# Nanobody substitutions at the surface of a Rieske domain

The site on this Rieske domain-containing protein from Bacillaceae mixes aromatic side chains and exposed strand backbone with charges of both signs. A binder has to cover the nonpolar patches while finding partners for the polar groups it takes out of water. Every structure and binding outcome described here is computed, and none is measured.

Target sequence: MSEMKKLGNIKDLIEGELFTYFVDNSSIAVTKIGESVFAIENLCSHAKCNLDEGLIEEETVVCPCHGAVFDLHTGDPLNPPATKPIKIFQVSISGEELYIKL

Starting nanobody: DVQLVESGGGLVQPGGSLRLSCAASESISSSSLMAWYRQGPGEQRELVAVIFSDGDTQYADSVKGRFTISRDNAKNMVYLLMSNLRPEDTAVYYCNRGARGPWGQGTQVTVSS

Computed backbone of the complex, before any changes:
Amino acid sequence: MSEMKKLGNIKDLIEGELFTYFVDNSSIAVTKIGESVFAIENLCSHAKCNLDEGLIEEETVVCPCHGAVFDLHTGDPLNPPATKPIKIFQVSISGEELYIKL
Amino acid sequence: DVQLVESGGGLVQPGGSLRLSCAASESISSSSLMAWYRQGPGEQRELVAVIFSDGDTQYADSVKGRFTISRDNAKNMVYLLMSNLRPEDTAVYYCNRGARGPWGQGTQVTVSS
Repeated sequence: MSEMKKLGNIKDLIEGELFTYFVDNSSIAVTKIGESVFAIENLCSHAKCNLDEGLIEEETVVCPCHGAVFDLHTGDPLNPPATKPIKIFQVSISGEELYIKL
Repeated sequence: DVQLVESGGGLVQPGGSLRLSCAASESISSSSLMAWYRQGPGEQRELVAVIFSDGDTQYADSVKGRFTISRDNAKNMVYLLMSNLRPEDTAVYYCNRGARGPWGQGTQVTVSS
């Protein structure tokens, strides 16, 4: 089994808002949308901006610097200026506890 | 909607200590995470420390072992104890529940000989 790391408690998440976690030297932004929890690297692939300051629109994130949009399921860029995907991470929920696989 | 007021900053010499305070206007500190961020000259705001609703804490690598975040729910206060301060810790420090505003005025910490 790959290393599952404790991420936190789902009660700390606010619907449609990104919070940043430090996991093994990585800065990871996490949000809750309905029953789904999404985890992405906290760095826009285009402009080296922190994505946790961005806006959640449905199941996408809008980078605050130049408006690049990324799909939260795949990490794929949905519009210019970004052309490279961002990394996404699997999150498991056990009761109220969140776990992440890097 | 929650107002946060940072205080406790100042000028210290390398190796010194400061305790920053964050006063929350309401019960924000009783059931949600709280965090300290900092923004150095010409830099983006970065997450420094987090205290979660269950009391667990996380720290940026650059401050591990030197900074301690804590909270006092009875007083609606969050603290950042900074020890062994370095010039690289010079920044305006902010507390917040996340990386999106609103942001308070912050409190300036300057580490200089």

Numbering is sequential along each chain and follows no antibody scheme. Substitutions are always in the binder. Each mutant is built on and compared with the working design, the best so far, and is set aside unless stated otherwise.

## CDR2 and the flanking loops

The first mutant changes valine 50 to glutamate and aspartate 54 to glutamate. Val50 grazes target Thr20, and Asp54 forms a salt bridge with target Lys6. For predicted binding, the pair is detrimental. No reliable pose emerges. A partly buried charge at position 50 could be responsible, as could a lengthened salt-bridge partner.

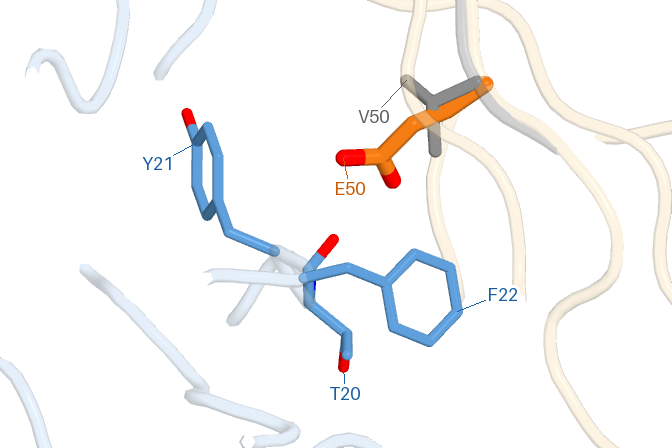
Valine 50 to glutamate is overlaid on the earlier pose near target Thr20, Tyr21 and Phe22, with the old side chain gray, the new one orange and target residues blue. Here and below, any dashes link polar atoms that lie close in one sampled model; the discussion ignores those that don't recur across predictions.

In CDR3, arginine 100 to leucine replaces a residue that rests against target Glu53. This substitution disfavors predicted binding. The mutant has no well-defined placement, plausibly because it loses a positive charge beside an acidic patch.

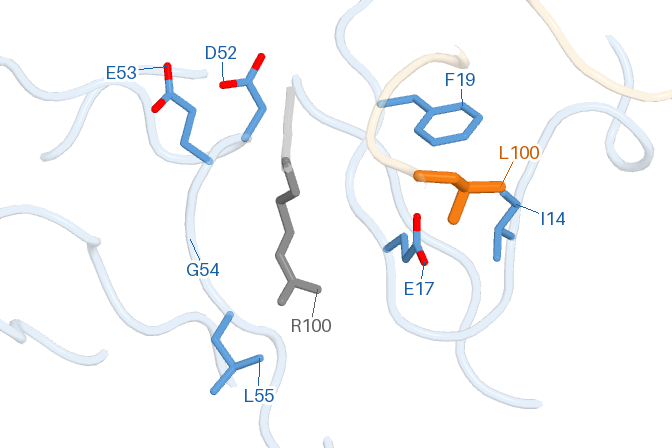
Arginine 100 to leucine is overlaid on the earlier pose near target Asp52, Glu53 and Leu55.

Phenylalanine 52 to leucine alters a CDR2 residue lying against target Asp12 and Tyr21. Predicted binding is up, and this mutant becomes the working design. Leu52 keeps only the Tyr21 contact, but binder Leu33 and Gln58 now also reach that ring, and Gln58 gains a hydrogen bond to the target Leu7 backbone. The smaller side chain probably lets its neighbors settle closer.

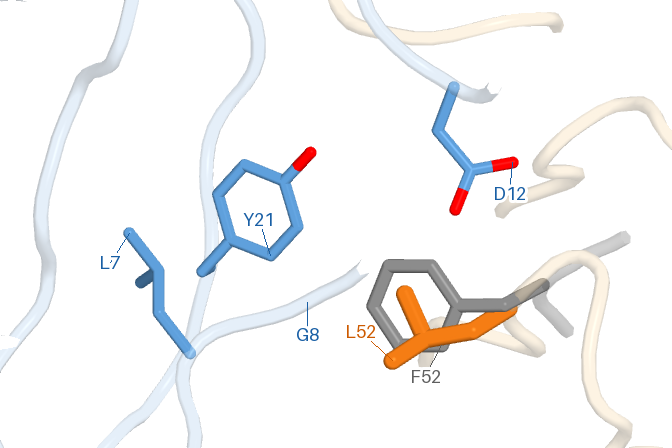
Phenylalanine 52 to leucine is shown with target Asp12 and Tyr21.

The next mutant combines serine 53 to arginine with glutamine 58 to valine. Ser53 hydrogen-bonds to target Asp12 through both backbone and side chain. Gln58 bonds to the backbone of target Leu7 and Phe22 and lies against Tyr21 and Phe22. In the model, this looks like a much worse binder than the working design. No dependable complex forms. Valine cannot make the amide's hydrogen bonds, and arginine may be too large for the serine's place.

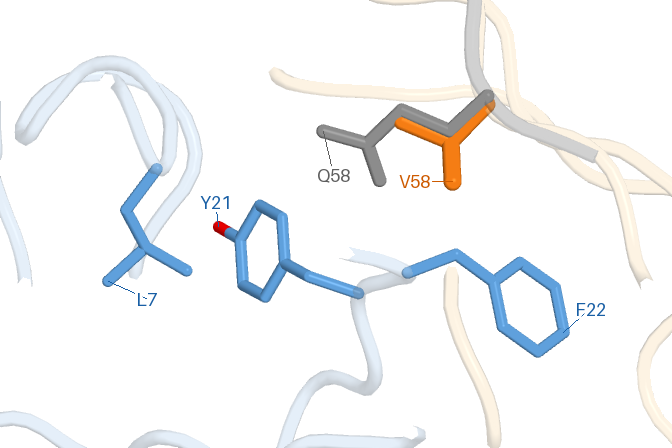
Glutamine 58 to valine is overlaid on the earlier pose beside target Leu7, Tyr21 and Phe22.

Serine 32 to leucine, in CDR1, is paired with leucine 52 to threonine. Ser32 skims target Asp12, while Leu52 contacts target Tyr21. The binder is expected to bind more tightly, and both substitutions are carried forward. Leu32 has no persistent target contact, and Thr52 only brushes Asp12 and Tyr21. Elsewhere, binder Arg100 gains contact with target Leu55, and binder Asp54 approaches the like charge of target Glu97. These contacts do not readily explain the gain.

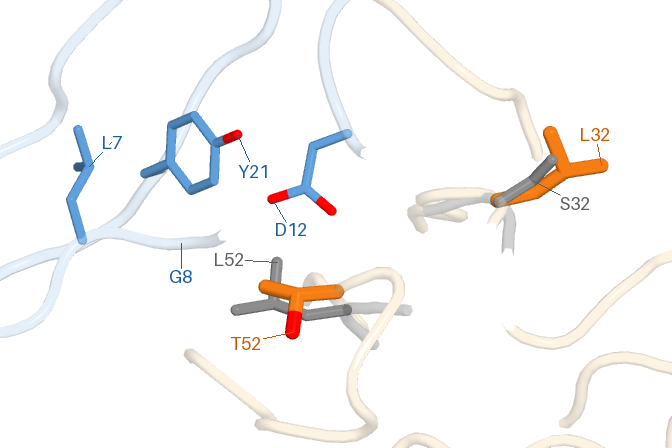
Leucine 52 to threonine and serine 32 to leucine are shown with target Asp12 and Tyr21.

Aspartate 56 to glutamate comes with tyrosine 59 to glutamate. Asp56 forms a salt bridge with target Lys6, and Tyr59 lightly touches target Phe22. For modelled binding, the combination is detrimental. Glu59 keeps the faint contact, but Glu56 no longer makes the salt bridge. That loss is a likely cause and suggests that reach matters as well as charge.

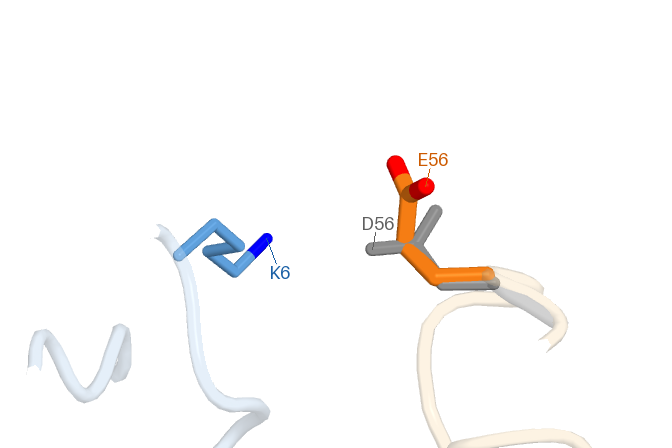
Aspartate 56 to glutamate is shown with target Lys6.

Serine 53 to leucine and aspartate 56 to glutamine replace, respectively, a hydrogen-bond partner of target Asp12 and a salt-bridge partner of target Lys6. Together they strongly disfavor predicted binding. The pose is unresolved, and losing either the hydroxyl or the charge could account for it.

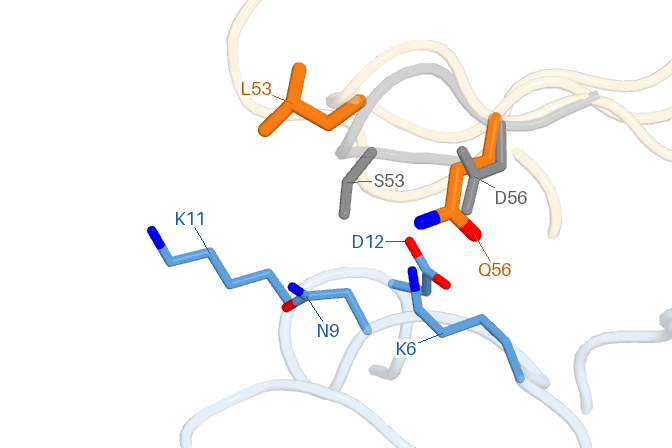
Serine 53 to leucine and aspartate 56 to glutamine are overlaid on the earlier pose near target Lys6 and Asp12.

Threonine 52 to valine accompanies alanine 99 to lysine. Thr52 sits at the edge of target Asp12 and Tyr21, and Ala99 nestles against target Asp52 and Glu53. Computed binding is sharply down, with no trustworthy pose. Lysine may be too bulky despite its complementary charge, although the lost threonine hydroxyl could also matter.

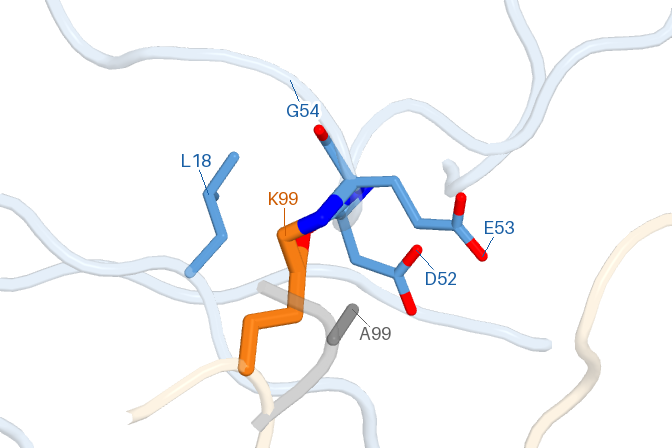
Alanine 99 to lysine is shown with target Asp52, Glu53 and Gly54.

Another mutant joins aspartate 54 to glutamate with glutamine 58 to isoleucine. Asp54 pairs with target Lys6 near Glu97, and Gln58 bonds to the target backbone at Leu7 and Phe22. The prediction is a far worse binder than the working design, and its position on the target is uncertain. Isoleucine cannot supply those hydrogen bonds, and the longer acid may fit poorly between the target's charges.

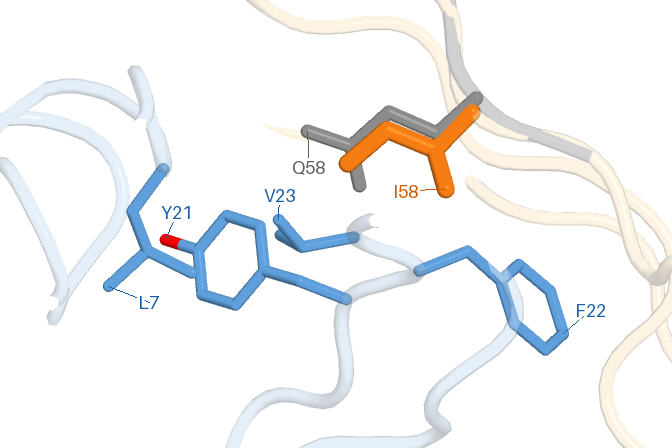
Glutamine 58 to isoleucine is overlaid on the earlier pose beside target Leu7, Tyr21 and Phe22.

## Contacts around target Asp12 and Phe19

Serine 53 to arginine is next combined with glycine 98 to asparagine. Ser53 bonds to target Asp12, while Gly98 skirts target Leu18 and Phe19. The binder is expected to bind much less tightly. No convincing pose results. Both positions gain bulk, so crowding at either is plausible.

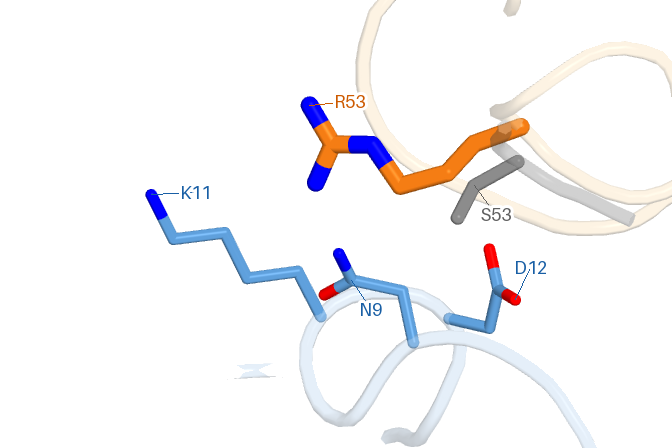
Serine 53 to arginine is shown with target Asn9, Lys11 and Asp12.

Threonine 52 to leucine, made alone, reverses an earlier change at a residue only marginally in contact with target Asp12 and Tyr21. For predicted binding, it is detrimental, even though Leu52 regains firm contact with Tyr21. Threonine therefore earns credit independently of the substitution at position 32. A small polar side chain may suit the neighborhood of Asp12 better than a larger hydrophobic one.

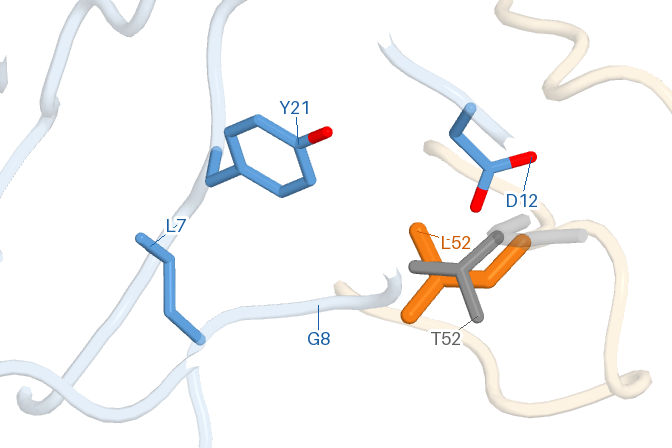
Threonine 52 to leucine is shown with target Asp12 and Tyr21.

Glycine 98 to glutamate adds a side chain where CDR3 passes target Leu18 and Phe19. It heavily disfavors modelled binding and leaves no credible pose. The loop may need glycine's small size or backbone freedom, and a negative charge near target Asp12 could add to the cost.

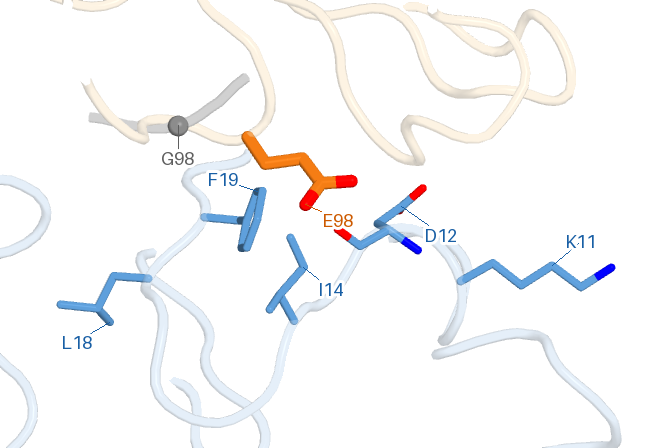
Glycine 98 to glutamate is overlaid on the earlier pose near target Asp12, Leu18 and Phe19.

## The target strand at Phe22 and the interface rim

Serine 31 to isoleucine is paired with glutamine 58 to asparagine. Ser31 grazes target Lys11, and Gln58 bonds to the target backbone beside Tyr21 and Phe22. Predicted binding is steeply down. The model cannot place this mutant reliably, so the contacts do not separate the effect of an added hydrophobic residue from that of a shorter amide.

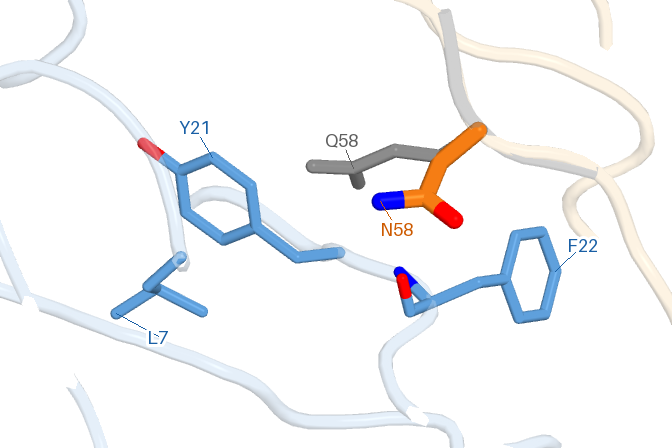
Glutamine 58 to asparagine is overlaid on the earlier pose beside target Leu7, Tyr21 and Phe22.

Valine 50 to threonine and tyrosine 59 to phenylalanine alter residues that lightly touch target Thr20 and Phe22, respectively. Computationally, this looks like a much worse binder than the working design, and no clear pose is found. Position 50 may need to stay nonpolar, which would fit the glutamate result, though both of those mutants carry a second change.

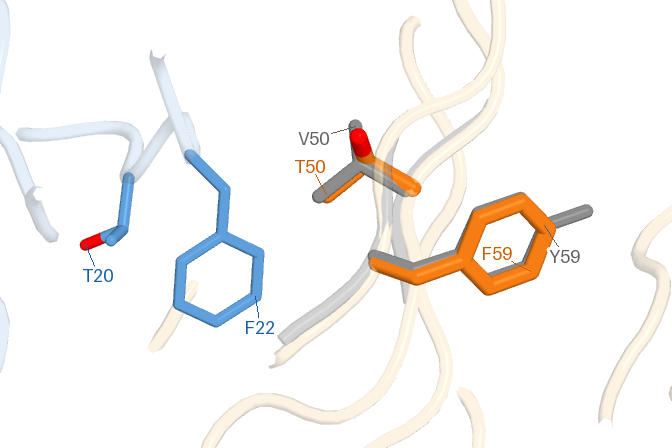
Valine 50 to threonine and tyrosine 59 to phenylalanine are shown with target Thr20 and Phe22.

Threonine 52 to alanine comes with arginine 100 to leucine. Thr52 brushes target Asp12 and Tyr21, and Arg100 lies against target Leu55. The binder is expected to bind far less tightly, and its placement is undetermined. Leu100 was already unfavorable alone in the starting design, so it probably contributes, while alanine's share is unknown.

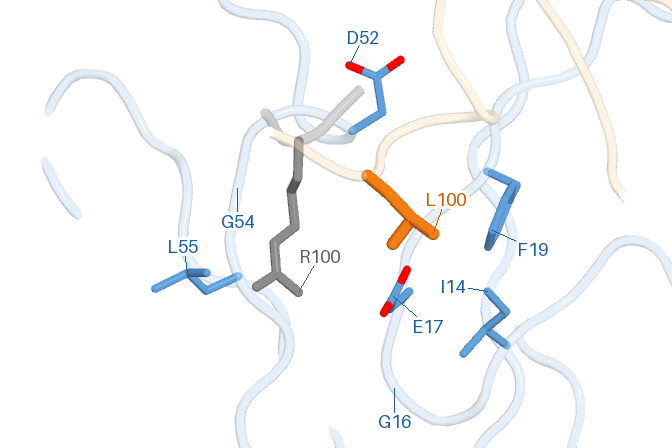
Arginine 100 to leucine is overlaid on the earlier pose near target Phe19, Asp52 and Leu55.

Glycine 98 to proline changes the residue bordering target Leu18 and Phe19. For computed binding, it is severely detrimental, with no reliable pose. Asparagine, glutamate and proline differ widely in chemistry, so their shared result suggests a need for glycine's compactness or flexibility.

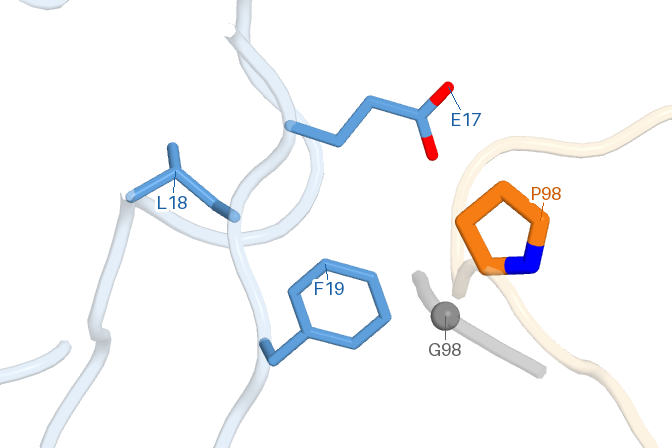
Glycine 98 to proline is shown with target Glu17, Leu18 and Phe19.

Tyrosine 59 to phenylalanine, now alone, removes the hydroxyl from a residue that skims target Phe22. It has an essentially neutral influence on predicted binding and is not retained. The light contact persists, while a backbone hydrogen bond from binder Arg45 to target Asn50 disappears. This points to Thr50 as the likely liability in the earlier pair.

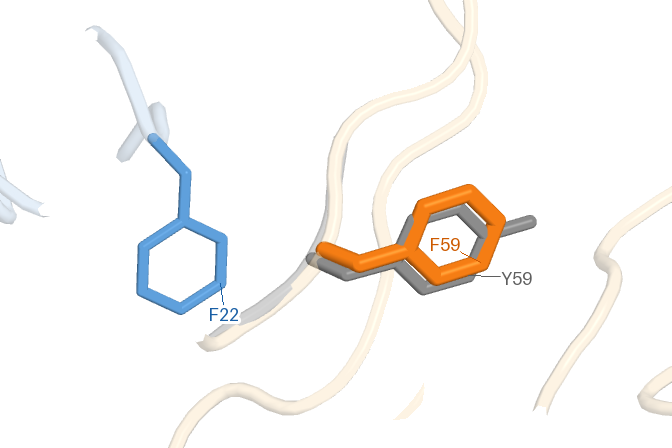
Tyrosine 59 to phenylalanine is shown with target Phe22.

Serine 31 to arginine is combined with glutamine 58 to asparagine. Ser31 is just within reach of target Lys11, and Gln58 spans target Leu7, Tyr21 and Phe22. Predicted binding is up by a wide margin, and this becomes the working design. Asn58 keeps only the contact and backbone hydrogen bond with Phe22. Binder Leu32 now rests on target Lys11, and binder Asp54 and Asp56 close in on target Lys6. The Arg45 bond to target Asn50 and the Ala99 contact with target Glu53 are absent.

Because Asn58 fares badly alongside Ile31, the identity of residue 31 clearly matters in the model. Arg31 makes no lasting target contact, however, so it may act through loop shape or long-range attraction to this acidic target. Neither substitution is tested alone.

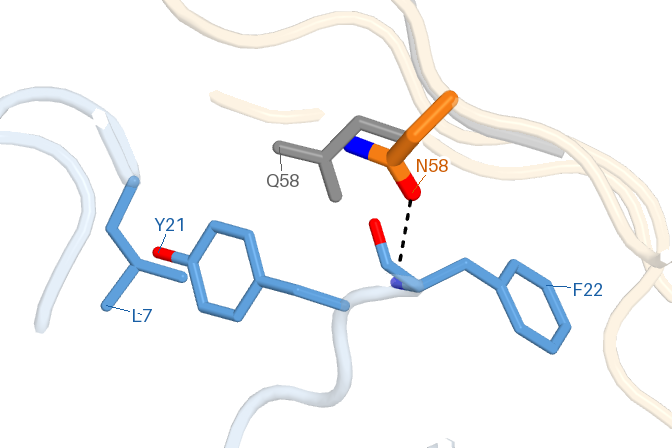
Glutamine 58 to asparagine is shown with target Leu7, Tyr21 and Phe22.

Aspartate 56 to glycine and asparagine 58 to valine replace the salt-bridging neighbor of target Lys6 and the amide bonded to the target Phe22 backbone. The prediction is a far worse binder than the working design. No stable placement is found, probably because neither new residue can make the polar interaction it replaces.

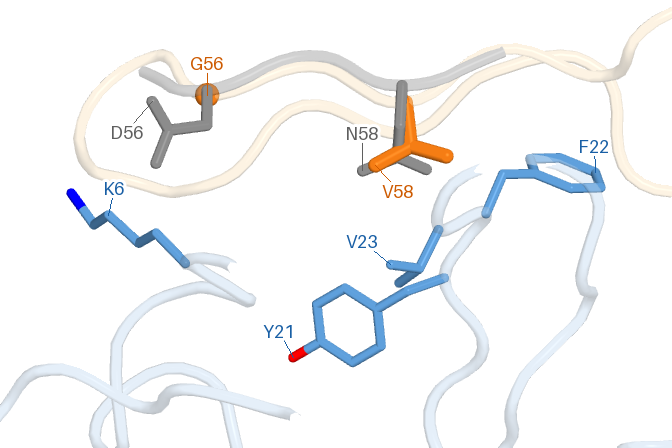
Asparagine 58 to valine and aspartate 56 to glycine are overlaid on the earlier pose near target Lys6 and Phe22.

## The assembled interface

The best design carries Arg31, Leu32, Thr52 and Asn58. It is predicted to bind far better than the starting nanobody, and its interface is modelled with confidence.

Final nanobody: DVQLVESGGGLVQPGGSLRLSCAASESISSRLLMAWYRQGPGEQRELVAVITSDGDTNYADSVKGRFTISRDNAKNMVYLLMSNLRPEDTAVYYCNRGARGPWGQGTQVTVSS

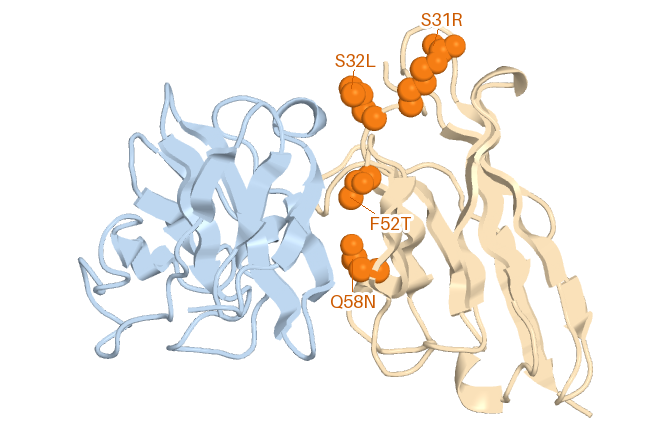
The final complex is shown with the target pale blue, the binder pale orange and the side chains that differ from the start as orange spheres.

The predictions favor short polar side chains in CDR2. Binder Ser53 hydrogen-bonds to target Asp12, Asp54 and Asp56 pair with target Lys6, and Asp54 also bonds to target Asn9. An amide at position 58 engages the target Phe22 backbone. At position 52, threonine is preferred to leucine, and leucine to phenylalanine.

Nonpolar contact comes from binder Leu33 on target Tyr21, Leu47 and Ala60 on target Phe22, and Leu32 on target Lys11. Arg31 is favored in combination with Asn58. In CDR3, Arg97 covers target Phe19 and bonds to the Asp12 backbone, Ala99 meets target Asp52, and Arg100 bonds to the backbone of target Glu53 and Gly54.

The clearest changes to avoid are replacing Gly98 and placing leucine at 52 or 100. On evidence from paired substitutions, the predictions also disfavor polar residues at 50, bulk at 53 or 99, isoleucine at 31, hydrophobic residues at 58, longer acids at 54 or 56, and loss of the charge at 56.